An arginine stood out on the surface of the bacteriophage Gp15 protein from Treponema, where it met both an aspartate and an asparagine of a 71-residue minibinder. The binder's two main helices also lay across hydrophobic patches and charged loops of this target.

Target sequence: MIDLKKTGLPESVEVEGGLYYIQTSFKYWLRFLELLETKDTPPNDFDFMYKNKKPSNRLDGLFTLVQFGNPPQILPRIQKSEAAEKVIDYTIDADYIYAAFLEQYGIDLVTSDMHWYKFQALFRGLHDTKLNEIIGYRLYEHTGGKKTDHDRQMEELRRAWKLPLEADETDEDLIDFENKLRGIE

Starting binder: SRARMIPRLRVAAREMERYRAAAADNDTGGMSGDEKNNRKTDLYLRAEMISRLIKPVVSYLQKEKEKEKEQ

Predicted starting complex, target first:
């Protein structure tokens, strides 16, 4: 989360008491996310995310990198298990993301750079773009009642714009995951 | 190493579920359509990043436990 009282954004992580400076460019973070999607990637393959020294325990480092990439948010207390949803893919939707930033902010994401937190904040601030329209199709839910011609059109658009999920991306719920953990204790 | 990793995996899985639950919550508090959808998108992206971390780690630890049983 961006802290406006500070003169800069975070640039380091703490791993087992050590301080490690990291790449904060959104371009590095998009590569990080792409590599996370790659099966059987060893933790050492993420060494490119560190500017200088690397933690000796690369797995603990990887957990810390993911925590940095997801800065904390205050969330309502909701204790219901939910299925995964895929709304954006940075590779599949790249042209729409590029166009949205150029149209709304005058930022050319190919030639510009920014801190990952700034990219995330600007992404959340997008409105009235083609990307927002596509997101709306993917998130469309009929709220009940009689289906209109509009509802049928939106359901068709949701099907047309749905992102593919790989077989290993269909999620288990928290109960299934906890059972896996208990089985490896 | 399993003893050290399992608590971290539990914390991560709980956080992933909190993001998913918040994303699925339709109580907007008066948010606009794009504002609501962008919030949902951000929360699903956060959950996905955690999922991509924890799944291979659990798979790795399952393989390690199976090797112990073979010894």
């Amino acid at each position: 989360m961006i802290d406006l009282k500070k003169t800069g954004l975070p640039e380091s992580v703490e791993v087992e008491g050590g301080l490690y400076y990291i790449q904060t460019s959104f371009k590095y973070w998009l590569r990080f996310l792409e590599l996370l999607e790659t099966k059987d990637t060893p933790p050492n393959d993420f060494d490119f995310m560190y500017k200088n020294k690397k933690p000796s325990n690369r797995l603990d480092g990887l957990f810390t990198l993911v925590q940095f990439g997801n800065p904390p948010q205050i969330l309502p207390r909701i204790q219901k298990s939910e299925a995964a949803e895929k709304v954006i893919d940075y590779t599949i939707d790249a042209d729409y993301i590029y166009a949205a930033f150029l149209e709304q902010y005058g930022i050319d994401l190919v030639t510009s750079d920014m801190h990952w937190y700034k990219f995330q904040a600007l992404f959340r601030g997008l409105h009235d773009t083609k990307l927002n329209e596509i997101i709306g199709y993917r998130l469309y839910e009929h709220t009940g009642g009689k289906k209109t011609d509009h509802d049928r059109q939106m359901e068709e658009l949701r099907r047309a714009w749905k992102l593919p999920l790989e077989a290993d991306e269909t999620d288990e719920d928290l109960i299934d995951f906890e059972n896996k953990l208990r089985g490896i204790e | 190493s399993r003893a050290r990793m399992i608590p971290r995996l539990r914390v991560a899985a709980r956080e992933m579920e909190r993001y998913r639950a918040a994303a699925a919550d339709n109580d907007t508090g008066g948010m606009s359509g794009d504002e609501k959808n962008n919030r949902k998108t951000d929360l699903y992206l956060r959950a996905e990043m955690i999922s991509r971390l924890i799944k291979p780690v659990v798979s790795y630890l399952q393989k390690e436990k199976e090797k112990e049983k073979e010894q």

That arginine was the target's R124. Every structure and binding change here was computed, not measured. Each variant was built on and compared with the template, the best design up to that point, and all swaps were in the binder.

With L61I, the binder was predicted to bind far less strongly. Its L61, on the second helix, had rested against the target's I184, but the variant had no reliable pose. Isoleucine branches closer to the backbone and suits helices less well, which may have mattered, though the contacts did not explain so large a loss.

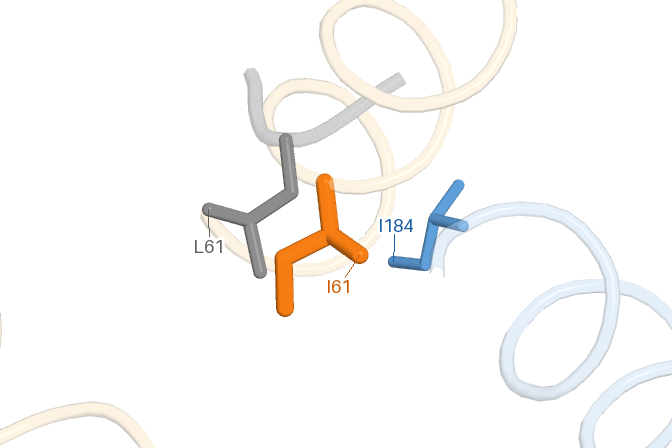
L61I overlaid on the template's pose beside target I184, with the old side chain gray, the new one orange and target residues blue. These views use one predicted model apiece and draw its polar contacts as dashes; some don't hold up in repeat predictions, and the text doesn't count them.

The complex bearing A21D/A24H/E48D/S51Q was likely looser than the template's. Binder positions 21 and 24 traded contacts with the target's I78 and E82 for the loop residues between them, while Q51 only grazed the target. The shorter D48 lost the salt bridge to target K86, and the binder's K55 lost its bridge to target D171. Those losses may have contributed, but no swap was isolated.

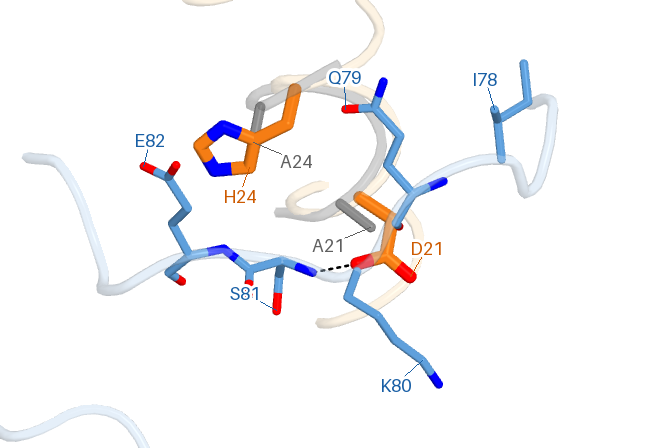
A21D and A24H beside the target loop from I78 to E82.

The predicted effect of R46L on binding was severely detrimental. The binder's R46 had lain against target N70 and Q73 and hydrogen-bonded to the backbone of P71. The variant could not be placed with confidence. Leucine removed a positive charge near target R124, but it probably lacked the reach and polarity this spot needed.

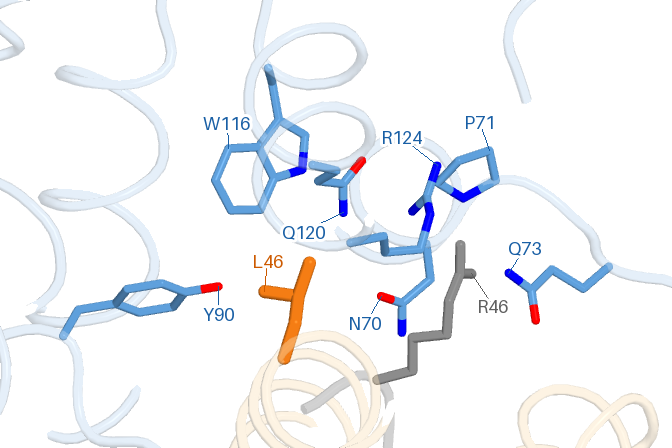
R46L overlaid on the template's pose near target N70, P71, Q73 and R124.

With Y19N/M49F/I50L/Q62V, binding was expected to be much weaker, and no dependable pose emerged. In the template, Y19 had touched target L75, Q62 had touched I184, and I50 had made little contact. The flexible M49 had nestled among target L33, V66, G69 and N70. A rigid ring might have crowded that pocket, although any of the four swaps could have been responsible.

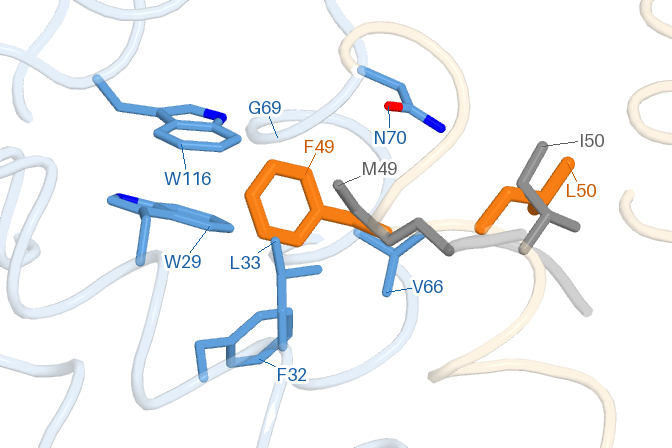
M49F and I50L overlaid on the template's pose near target L33, V66, G69 and N70.

The complex carrying A21E/D42L/R52P/K55R was likely far looser, and its arrangement was uncertain. Position 21 had touched the target's I78, while the binder's D42, R52 and K55 had formed salt bridges with target R124, E169 and D171, respectively. Leucine and proline could not preserve the first two bridges, and proline may also have kinked the second helix.

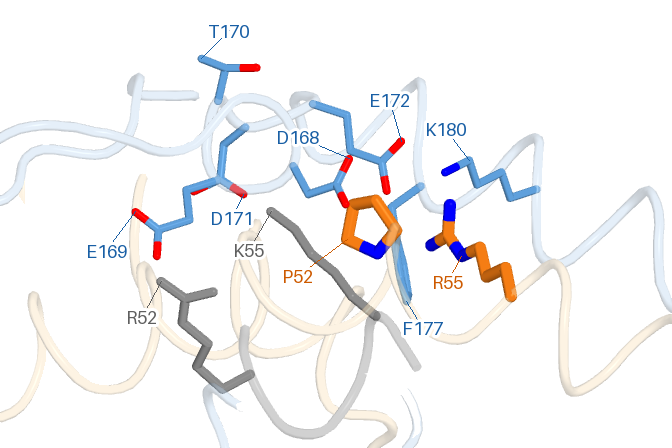
R52P and K55R overlaid on the template's pose near target D168 to E172.

The computed effect of N38R was strongly unfavorable. The binder's N38 had hydrogen-bonded to target N132 and to the backbone of R124 and L126, whereas R38 only brushed the area. A compact amide can both donate and accept hydrogen bonds, and a much longer side chain probably could not reproduce that close network.

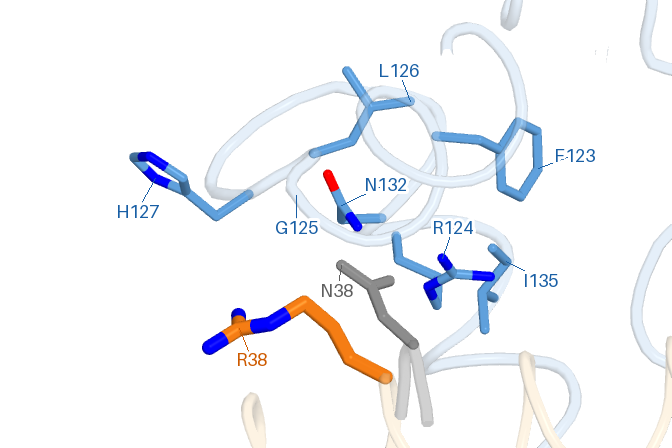
N38R beside target R124, L126, H127 and N132.

With M5A/E17R/Q62M, the binder was predicted to bind more strongly, and this became the template. On the first helix, A5 gave up most of the contact with target L59 and F63, while R17 kept L174 and added E82. M62 stayed against target I184. Reversing the charge at position 17 plausibly suited its acidic surroundings, but the gain belonged to the three swaps together.

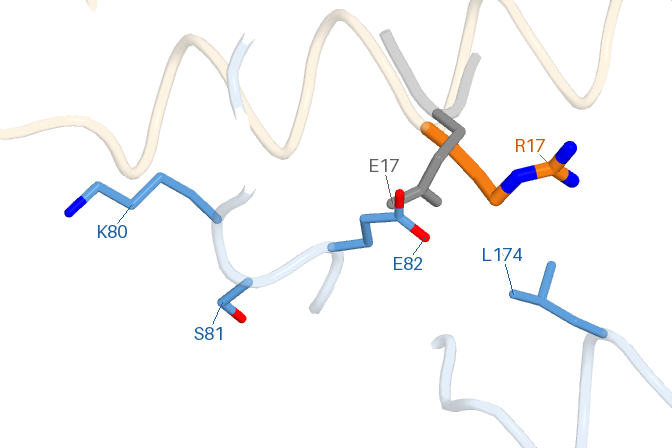
E17R beside target K80, S81, E82 and L174.

The complex with R4G/N38Y/D42E was likely much looser than with the new template. G4 lost salt bridges to target E16 and D60, whereas E42 kept the bridge to R124. Y38 still bonded to the target's L126 backbone but lost the bonds to R124 and N132. This again suggested that bulk suited position 38 poorly, though glycine may also have weakened the first helix.

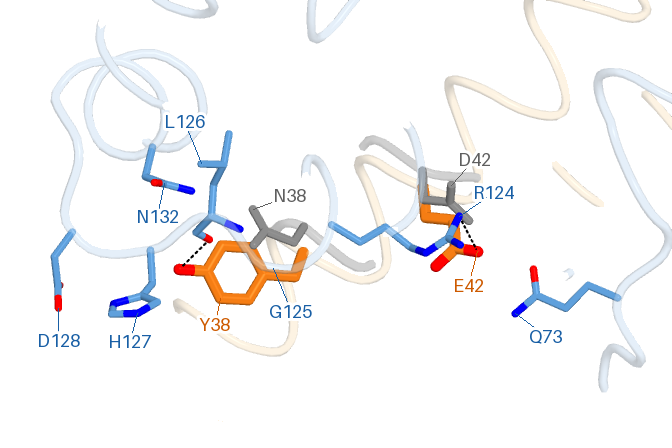
N38Y and D42E near target R124, L126, H127 and N132.

The modelled effect of R20W/L43S/L61Y/M62I was highly detrimental, leaving no trustworthy pose. The binder's R20 had lain against target E82, A84 and E169, while L43 had been peripheral and both L61 and M62 had touched I184. Losing a positive charge between two glutamates could have hurt, as could replacing L61 again.

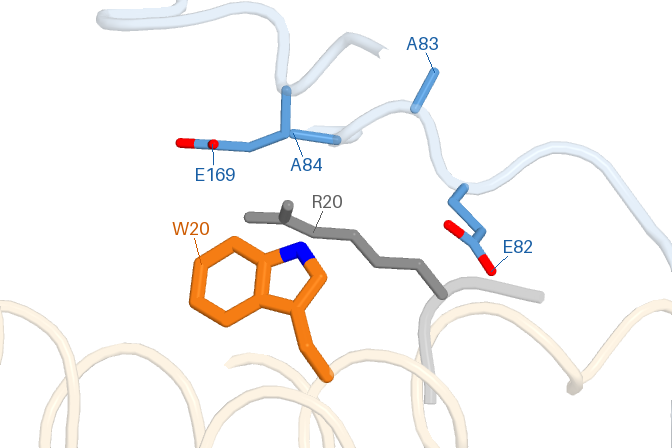
R20W overlaid on the template's pose near target E82, A83, A84 and E169.

With P56N, the binder was expected to bind more tightly, and the swap joined the template. The binder's P56 had only skimmed target L36, T38 and D40. N56 settled against L36 and hydrogen-bonded to the backbone of T38. Removing a proline from the second helix may have helped too, since it restored a backbone NH. Contacts also shifted along the first helix, so the benefit need not have been purely local.

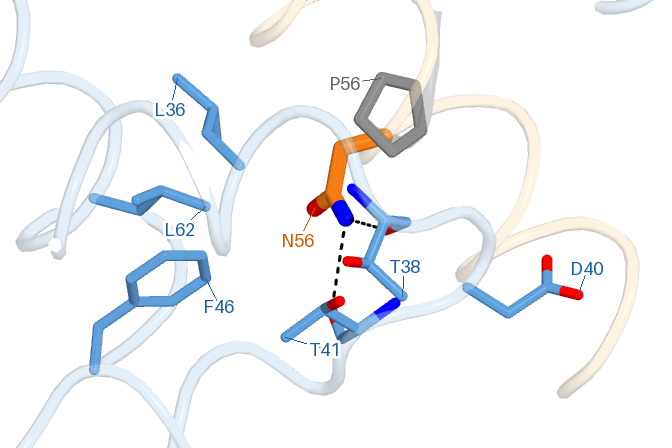
P56N beside target L36, T38, D40 and T41.

The complex bearing M16K/A21T/R46Y was likely about as tight as the template's, and the swaps were not kept. K16 formed a salt bridge with target D168 and T21 added contact with I78, but the binder's E48 lost its bridge to target K86. Y46 stayed against target N70 and Q73 and hydrogen-bonded to Q73. Since leucine had fared badly here, position 46 seemed to need a large side chain with a polar tip, though not necessarily a charge.

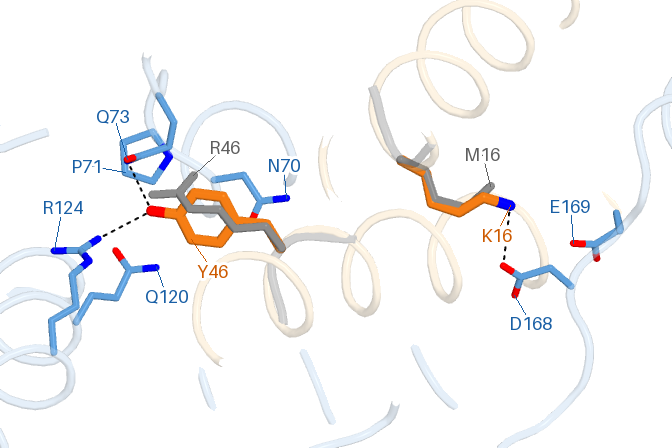
R46Y and M16K with target residues including N70, P71, Q73 and D168.

The predicted effect of I50L/L53P/M62F was very unfavorable, and the binding mode was left unresolved. I50 had been marginal, and M62 in this template had touched target F177 and K180. The binder's L53 had covered a hydrophobic patch of target L62, F63 and V66. Proline there probably sacrificed both packing and helix shape, but it was not tested alone.

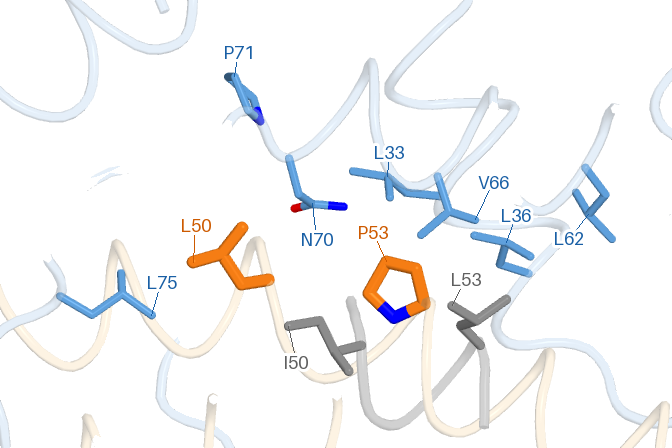
L53P and I50L overlaid on the template's pose near target L33, L36, L62 and V66.

With M62E, the binder was predicted to bind about as strongly, so the template stood. Position 62 moved from target F177 and K180 to I184. The binder's R2 and I6 also picked up I184 while dropping other contacts, an apparently even exchange.

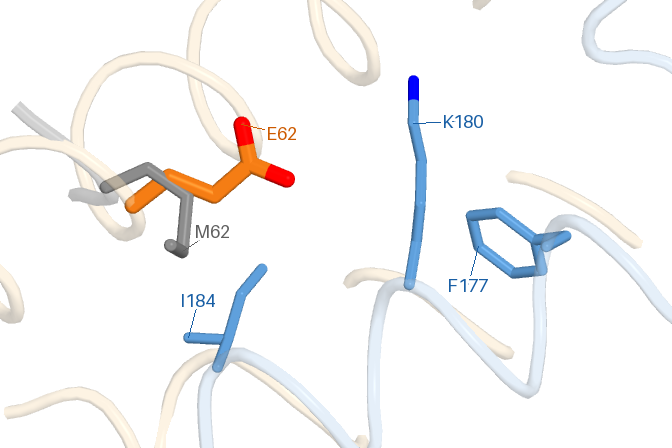
M62E beside target F177, K180 and I184.

The complex with Y19F/K55R/V58T/M62E was likely tighter, and all four swaps entered the template. F19 kept the contact with target L75 without a hydroxyl. R55 formed a salt bridge with target E169, replacing the lysine's bridge to D168. T58 and E62 both met target I184, where their predecessors had touched F177. Because M62E alone had been neutral, the gain probably depended on at least one of the other swaps.

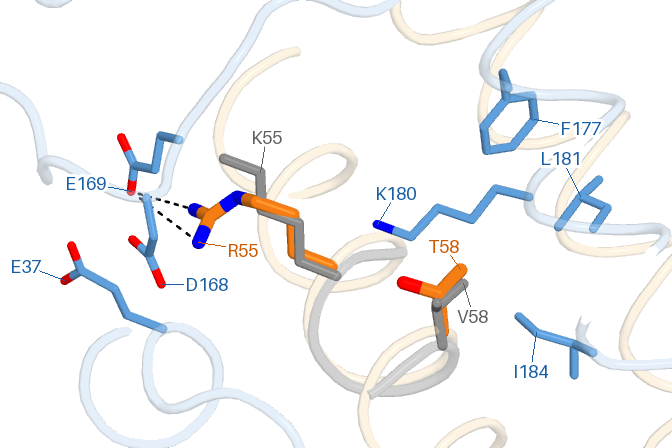
K55R and V58T near target D168, E169, F177 and I184.

The computed effect of R17Y was roughly neutral, and arginine was retained. Y17 gave up the salt bridge to target E82 but kept L174, touched S81 and hydrogen-bonded to the backbone of E172. These new contacts may have offset the lost charge pair.

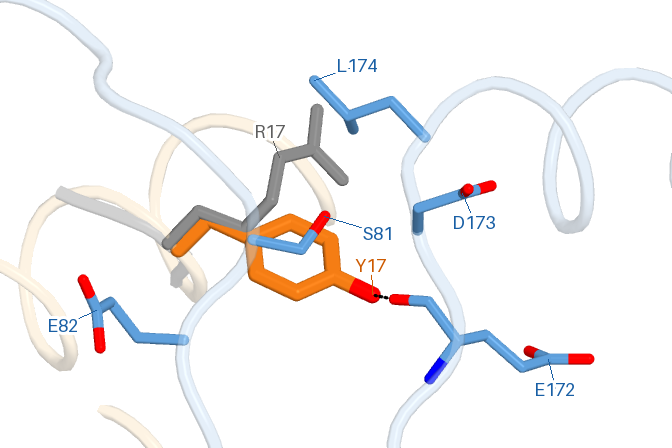
R17Y beside target S81, E82, E172 and L174.

With E62Q, binding was expected to be essentially unchanged, and the template kept glutamate. The binder's E62 had rested on target I184, while Q62 only grazed G183 and I184. Neither the charge nor that contact appeared to contribute much.

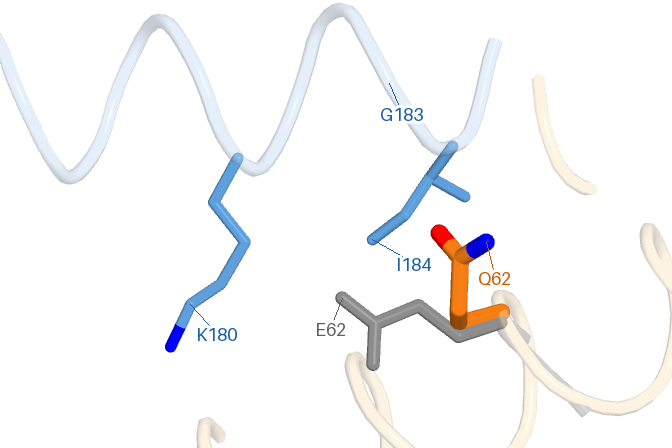
E62Q beside target K180, G183 and I184.

The best design therefore carried M5A/E17R/Y19F/K55R/P56N/V58T/Q62E. It had a confidently modelled interface and was predicted to bind far better than the starting binder.

Final binder: SRARAIPRLRVAAREMRRFRAAAADNDTGGMSGDEKNNRKTDLYLRAEMISRLIRNVTSYLEKEKEKEKEQ

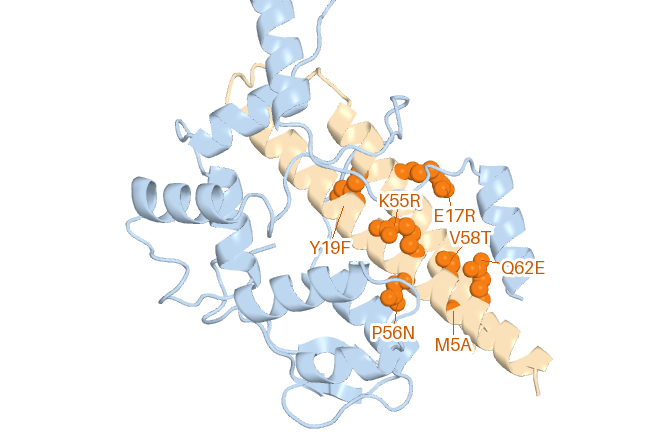
The final complex, with the target pale blue, the binder pale orange and side chains that differ from the start as orange spheres.

The predictions favored a binder whose second helix carried most of the interface. The clearest preferences, from single swaps, were a compact amide at binder position 38 beside target R124 and N132, a large polar-tipped residue at 46 beside N70, asparagine over proline at 56 beside T38, and leucine over isoleucine at 61 against I184.

Less directly, they favored hydrophobic M49 and L53 against the target's V66 patch, an acid at 42 facing R124, and arginines at 20, 52 and 55 facing target glutamates. The first helix added contacts through L9 on target F63 and F19 on L75. Position 17 accepted arginine or tyrosine, and 62 accepted methionine, glutamate or glutamine. The predictions argued against bulk at 38, leucine at 46 and, more tentatively, prolines within the second helix.